Nanobody variants against a Bradyrhizobium DUF1059 protein

The starting design was a nanobody (VHH) that sat against a DUF1059 domain-containing protein from Bradyrhizobium, with CDR2 on a helix and CDR3 along a strand. All structures and outcomes here were computed, and none came from a binding measurement.

Target sequence: MPSFKVRFIKTVCDDTGGEHRACQAAFKVDAASLSAAAQQAETHFCRQKSVSDWTTYADVLELRTLPA

Starting nanobody: DVQLVESGGGLVQPGGSLRLSCAASGFIFRDYTMSWFRQAPGKEREFIGAIIAGDDNPKYAVSEKGRFTISRDNSKNTLYLQMNSLRPEDTAVYYCAAQSGLSLSRRPSIYDYWGQGTLVTVSS

Structure prediction before any mutation:
């Protein structure tokens, strides 16, 4: 089964108006597809943060396919 | 020479249906994450849903519950938005957007390419 790294990223502003990307969480997920990996990671993220919607704490979900 | 062209908008009665199309050219369609957004008058662009590059299964905004269906036809380089049970609050300009790579975002700034939009008006 393919493996993926899924990262939840939030863009935050500092006091000077600069933007940077802050990784909120990262997961290694074994799944049959990109959409399945995203769904499993969302479920883990939401449970970890005690929310029903991952976009409460992140702006971008990024995936990377991991070598077999 | 990347181009996205939306079509299928128009005037529809409440409770009606429309299917929007986004014809894409100038890139390898399956290698791009494709998304639908909308912008009602006086509001910011709102994410509807996306299909991640290399995948065929849509992911929707959490607030979107079953009235809209996103699909794509890789043989026609076309992204679709099927809208059912339309309400006046669905009145907006609907945009398709594209970004290469394996990401999913509700932020318009992530997407490099945009269509011109197609207007949907839901009114009696």
């Amino acid at each position: 089964m393919p493996s993926f790294k899924v990262r939840f990223i939030k863009t935050v502003c500092d006091d000077t108006g600069g933007e940077h990307r802050a990784c909120q969480a990262a997961f290694k997920v074994d799944a049959a597809s990109l959409s399945a990996a995203a769904q499993q990671a969302e479920t883990h993220f939401c449970r970890q943060k005690s929310v029903s919607d991952w976009t409460t704490y992140a702006d971008v979900l990024e995936l990377r396919t991991l070598p077999a | 020479d990347v181009q996205l062209v939306e079509s299928g908008g128009g005037l529809v009665q409440p409770g009606g249906s429309l299917r929007l199309s986004c014809a894409a050219s100038g890139f390898i369609f399956r290698d791009y994450t494709m998304s639908w957004f909308r912008q009602a008058p006086g509001k910011e662009r709102e994410f509807i849903g996306a299909i991640i590059a290399g995948d065929d299964n849509p992911k929707y905004a959490v607030s979107e519950k079953g009235r809209f269906t996103i699909s794509r036809d890789n043989s026609k380089n076309t992204l679709y938005l099927q809208m059912n049970s339309l309400r006046p609050e669905d009145t907006a300009v609907y945009y398709c957007a594209a970004q290469s790579g394996l990401s999913l975002s509700r932020r318009p700034s992530i997407y490099d390419y945009w269509g011109q939009g197609t207007l949907v008006t839901v009114s009696s």

Numbering is sequential along each chain, with no antibody scheme. In CDR2, I52 and D55 rested on target L34, D55 hydrogen-bonded to target S35, and K59 reached target A38, Q39 and E42. In CDR3, L102 and L104 paired backbone to backbone with target L63 and L61, and S105 hydrogen-bonded to the backbone of target D59. Binder R106 and R107 formed salt bridges with target D53 and D59, respectively. Each variant was made from the running best, and all mutations were in the binder.

D55G, in CDR2, scored below the starting design. The aspartate had lain against target L34 and hydrogen-bonded to both the backbone and side chain of target S35. Glycine has no side chain to do either job, which probably explains the drop, although the variant had no reliable pose to inspect.

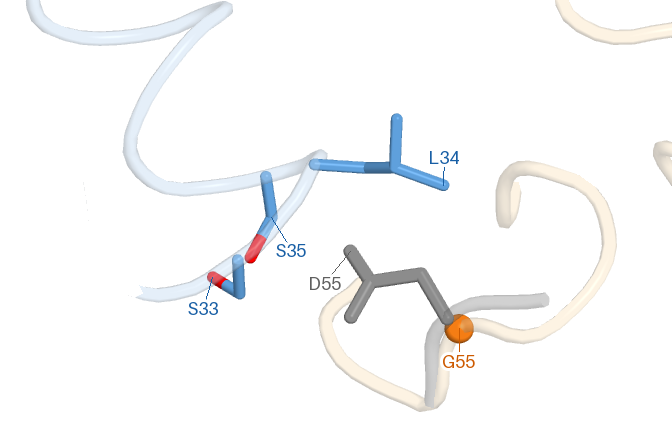
D55G overlaid on the earlier pose near target S33, L34 and S35, with the old side chain gray, the new one orange and target residues blue. Dashes in these pictures mark polar contacts in a single prediction; some don't hold up in repeat predictions, and the text doesn't count them.

R107D, in CDR3, was inferior to the start by the score. Arginine had packed against target D59 and formed a salt bridge with it. The variant could not be placed with confidence, but putting one carboxylate beside another would be expected to turn that attraction into repulsion.

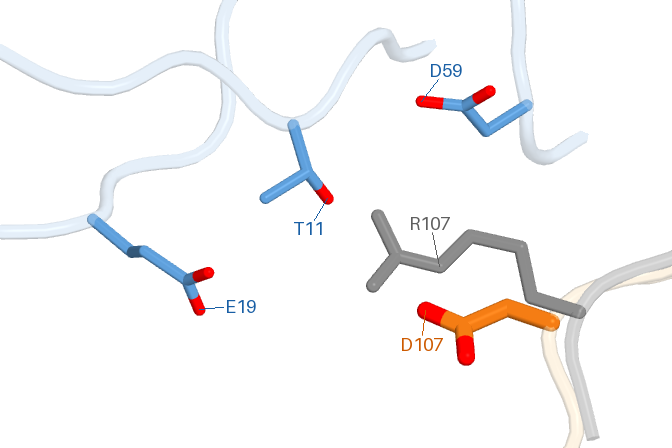
R107D beside target T11, E19 and D59.

R107K scored above the start and became the running best. Lysine kept both the packing and the salt bridge with target D59. Together with the aspartate result, this suggested that the position needs a positive charge, though the contacts did not explain why lysine was preferred to arginine.

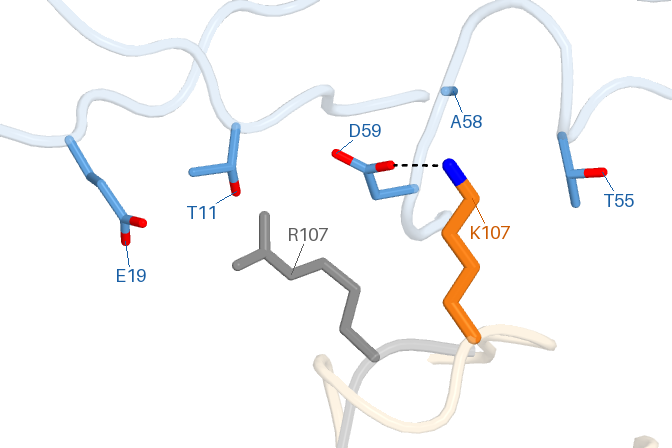
R107K with target T55, A58 and D59.

I110L, in CDR3, scored below the running best. Isoleucine had touched target D59 and V60, whereas leucine reached only D59. Packing of binder I52 on target L34 and of binder L104 on target L61 also disappeared. The two side chains are equal in size, so the position of the branch probably mattered for seating the loop.

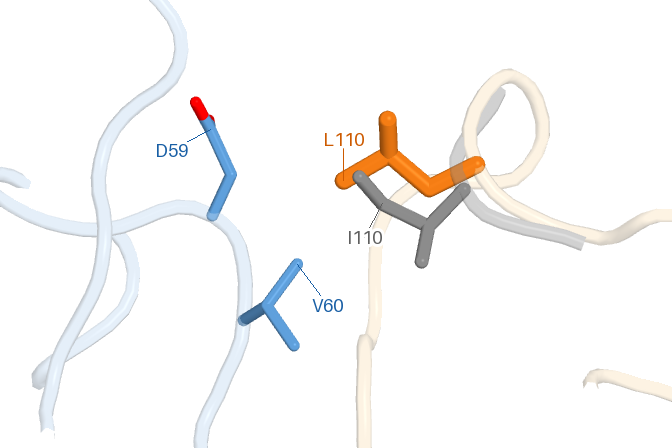
I110L next to target D59 and V60.

Q99V/L104D, both in CDR3, scored far below the running best, with no dependable pose. Q99 had only grazed target V60, while L104 had both packed against target L61 and paired with its backbone. A charge against that leucine is a plausible cause, since burying a carboxylate is costly, but the two mutations were not separated.

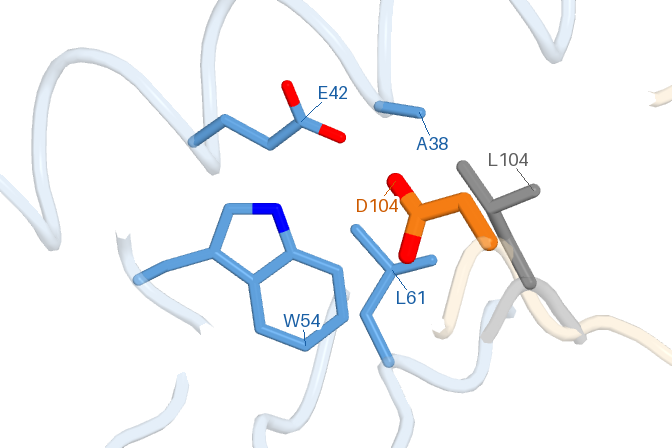
L104D overlaid on the earlier pose, with target A38, E42, W54 and L61.

By the score, D55T/L102Y was far inferior to the running best. D55 had held target S35, and L102 had lain on target L63 while bonding to its backbone. Threonine removes the carboxylate and tyrosine adds a bulky ring, so both loops may have been disturbed. No trustworthy pose showed which mattered more.

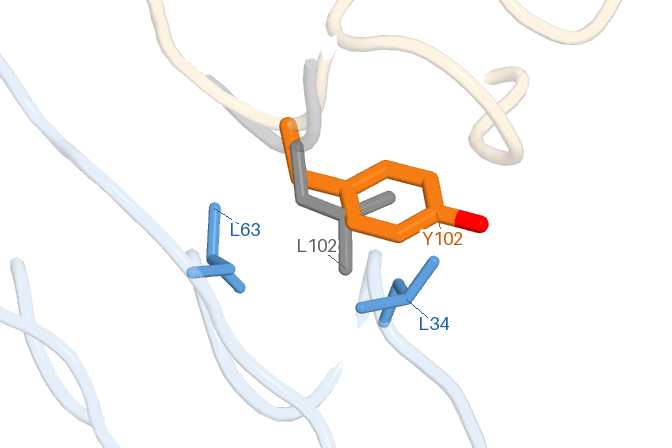
L102Y near target L34 and L63.

The CDR2 pair D55A/N57Q scored below the running best, and its placement was uncertain. N57 had only brushed target S33 and S35, whereas alanine cannot make the side-chain hydrogen bonds that D55 made to S35. Their loss would fit the glycine result, though N57Q may have contributed.

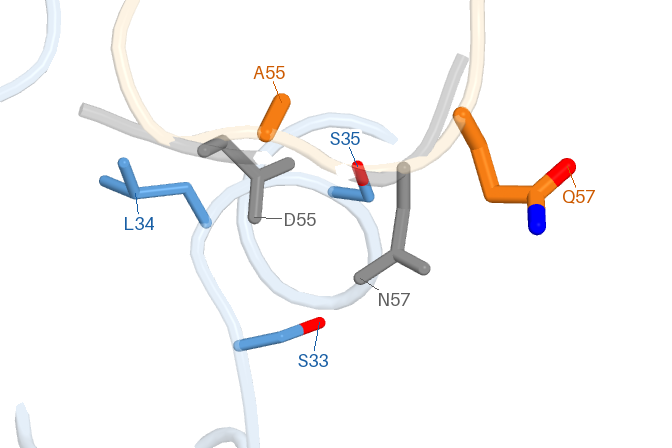
D55A/N57Q beside target S33, L34 and S35.

L102V/S105R scored far below the running best and gave no convincing pose. Both positions had lined the target strand, L102 at L63 and S105 at D59 and V60. Valine shortens the hydrophobic reach, and arginine needs much more room than serine. Either could have upset the pairing, even with an acidic target residue nearby.

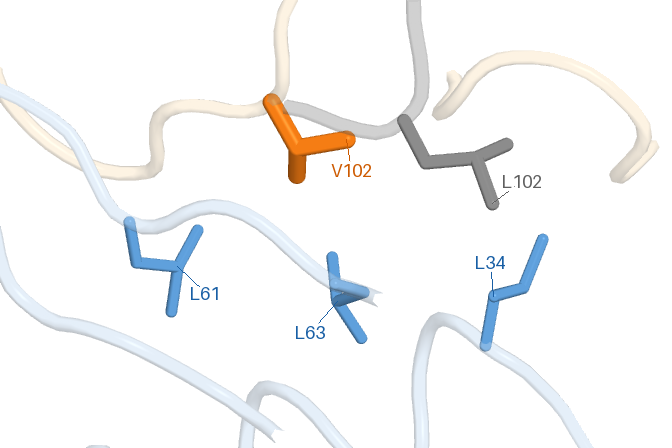
L102V overlaid on the earlier pose, with target L34, L61 and L63.

D55K was far inferior by the score. Aspartate had accepted a hydrogen bond from the backbone of target S35, near the start of a helix, where exposed amide groups generally favor negative charge. A long, positive lysine would suit that spot poorly, although this remained an inference without a reliable pose.

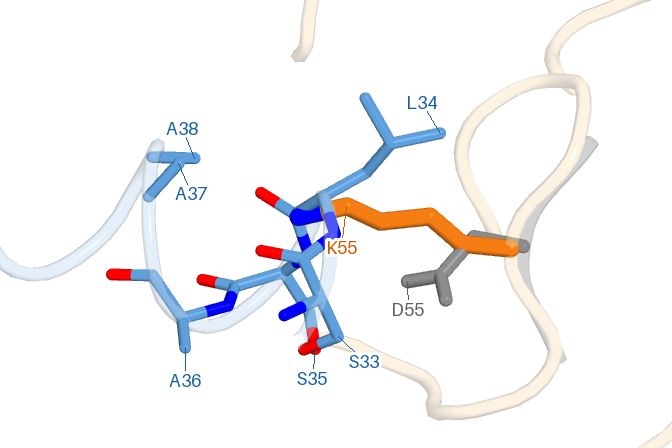
D55K overlaid on the earlier pose, along target S33 through A38.

D55E scored below the running best. Glutamate kept the packing on target L34 and the hydrogen bonds to S35, and it added contact with target S33 and a bond to the L34 backbone. These contacts did not explain the drop. Perhaps the longer, more flexible side chain cost more to hold in place.

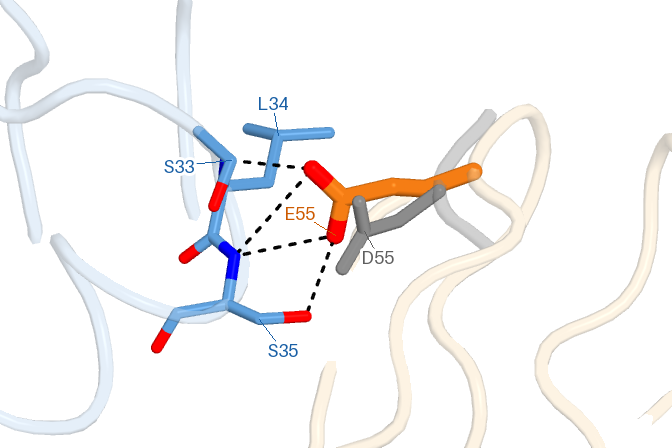
D55E with target S33, L34 and S35.

K59M, in CDR2, scored about level with the running best and was not carried forward. Lysine had touched target S35 and A38, hydrogen-bonded to Q39 and formed a salt bridge with E42. Methionine simply packed against A38 and Q39. Either those polar contacts added little, or nonpolar packing made up for them.

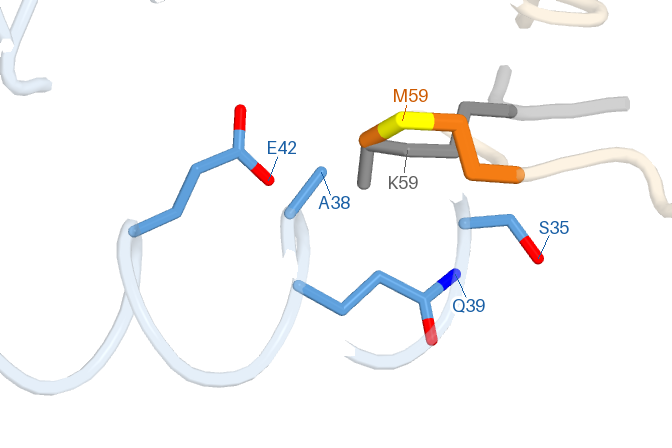
K59M against target S35, A38, Q39 and E42.

With Q99L/S105N, the design scored far below the running best and could not be positioned reliably. Q99 had made only glancing contact with target V60, while S105 had packed on it and bonded to the backbone of target D59. Asparagine is polar too, but may not fit the same space. An effect of Q99L could not be excluded.

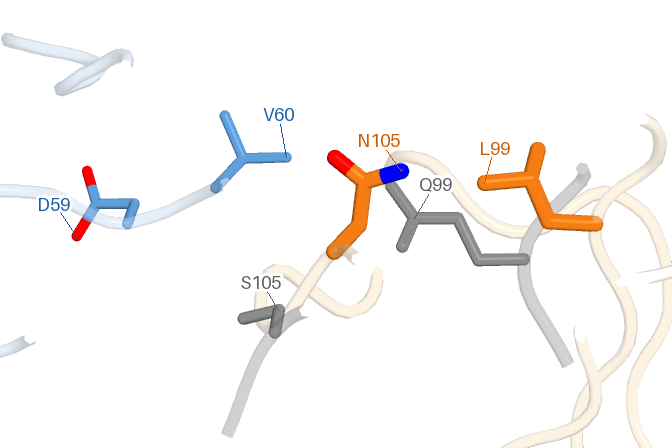
Q99L/S105N near target D59 and V60.

S105W alone was far inferior to the running best by the score. It replaced the small hydroxyl-bearing side chain tucked against target D59 and V60 with a large indole. No credible pose emerged, but crowding and loss of the hydrogen bond seemed likely, which would also fit the variants carrying arginine or asparagine here.

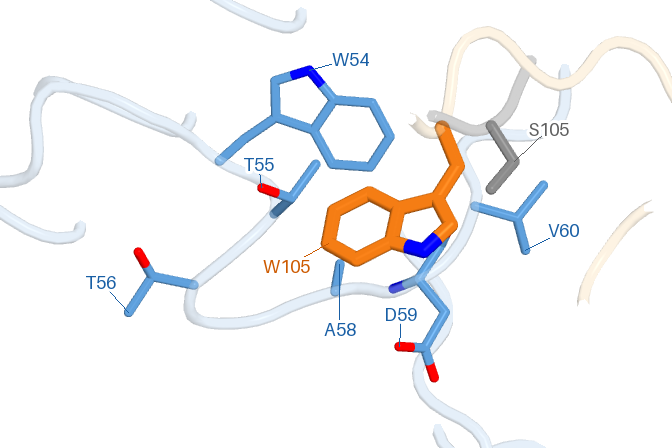
S105W overlaid on the earlier pose, among target W54, T55, D59 and V60.

L104M scored below the running best. The backbone hydrogen bond to target L61 survived, but packing against that residue was lost, as was a salt bridge that binder R106 made with target E42 in the running best. Branched leucine apparently filled this site better than flexible methionine, so hydrophobicity alone did not seem sufficient.

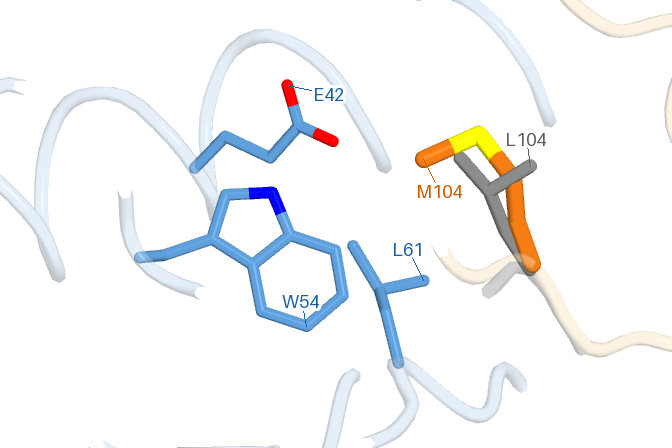
L104M beside target E42, W54 and L61.

S105A/R106L was inferior by the score, and its pose was unresolved. Alanine removed the hydroxyl beside the backbone of target D59. Leucine removed the charge of R106, which had bridged to target E42 and D53 while resting on T55. The pair could not show which change was responsible.

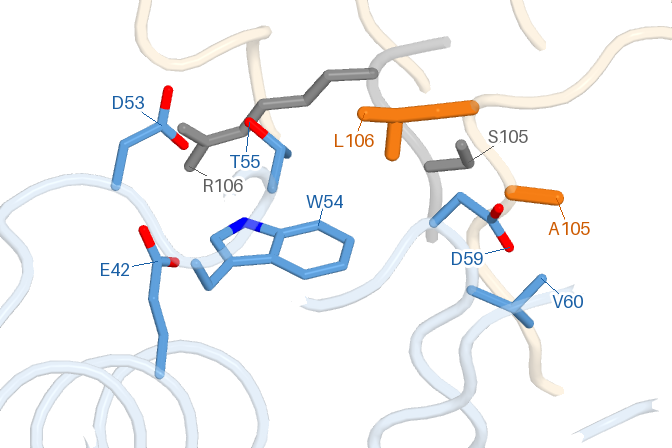
S105A/R106L with target E42, D53, T55, D59 and V60.

D56T/S109R scored far above the running best, and both mutations were carried forward alongside R107K. Neither D56 in CDR2 nor S109 in CDR3 had made steady contact with the target. T56 still made none, but R109 formed a salt bridge with target D59, already the partner of binder K107. That bridge was the visible explanation, but removing the negative charge at binder position 56 may also have helped against this acidic surface, and neither mutation was tested alone.

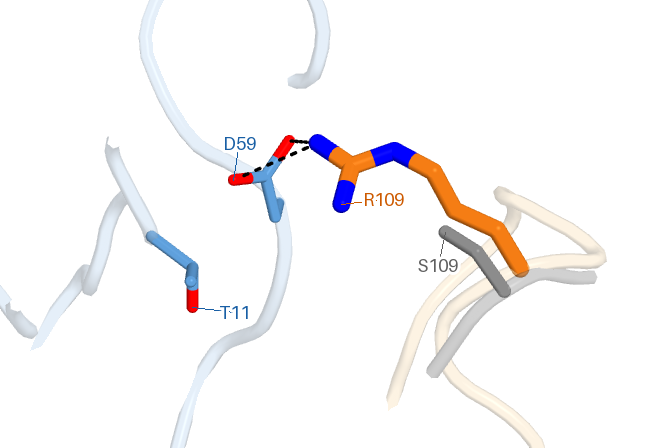
S109R near target T11 and D59.

R106P scored above that new running best and was kept. Proline gave up the salt bridges to target E42 and D53 but retained packing on W54 and T55, while binder K107 gained a hydrogen bond to the backbone of target A58. Proline restricts the backbone and may have held CDR3 in a favorable shape. The charge at 106 was evidently dispensable in this background, so its loss need not explain the S105A/R106L result.

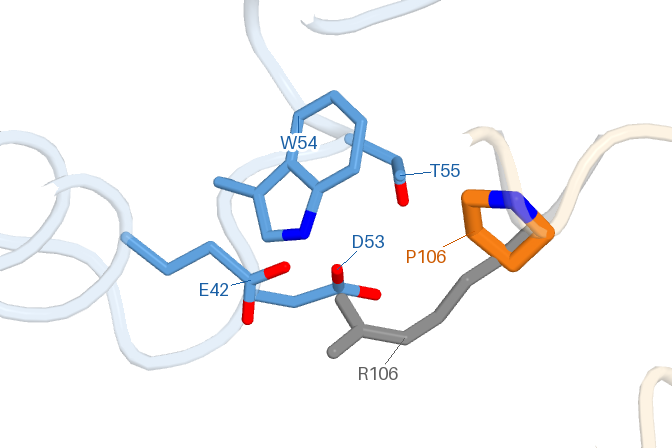
R106P with target E42, D53, W54 and T55.

The best design overall carried D56T/R106P/R107K/S109R. It scored far above the start, and its interface was predicted with confidence.

Final nanobody: DVQLVESGGGLVQPGGSLRLSCAASGFIFRDYTMSWFRQAPGKEREFIGAIIAGDTNPKYAVSEKGRFTISRDNSKNTLYLQMNSLRPEDTAVYYCAAQSGLSLSPKPRIYDYWGQGTLVTVSS

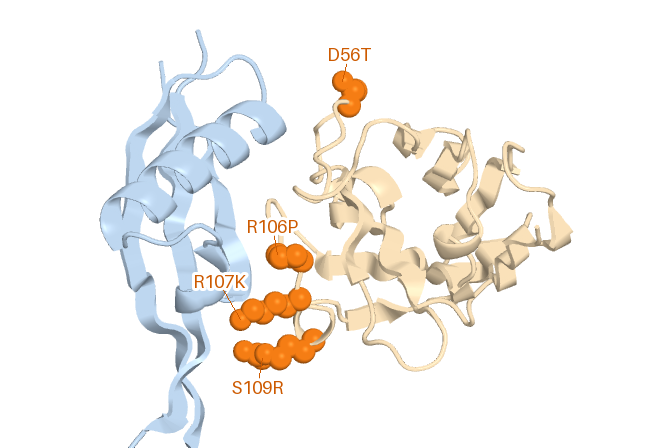
The final complex, with the target pale blue, the binder pale orange and side chains that differ from the start as orange spheres.

Against this target, the predictions favored a CDR3 that paired with the target strand and covered its hydrophobic side chains. That meant leucines at binder 102 and 104 against target L63 and L61, isoleucine at 110 against target V60, and a small serine at 105 bonded to the backbone of target D59. They also favored positive charge around D59, from binder K107 and R109 (the latter tested only with T56), and proline at binder 106 against target W54 and T55.

On the helix, the predictions preferred aspartate at binder 55 to every replacement tried, with binder I52 alongside it on target L34, while binder 59 tolerated either lysine or methionine. The changes to avoid for predicted binding were charge reversal at 55 or 107, bulk at 105, and even conservative swaps at 104 or 110 that gave up packing on the strand.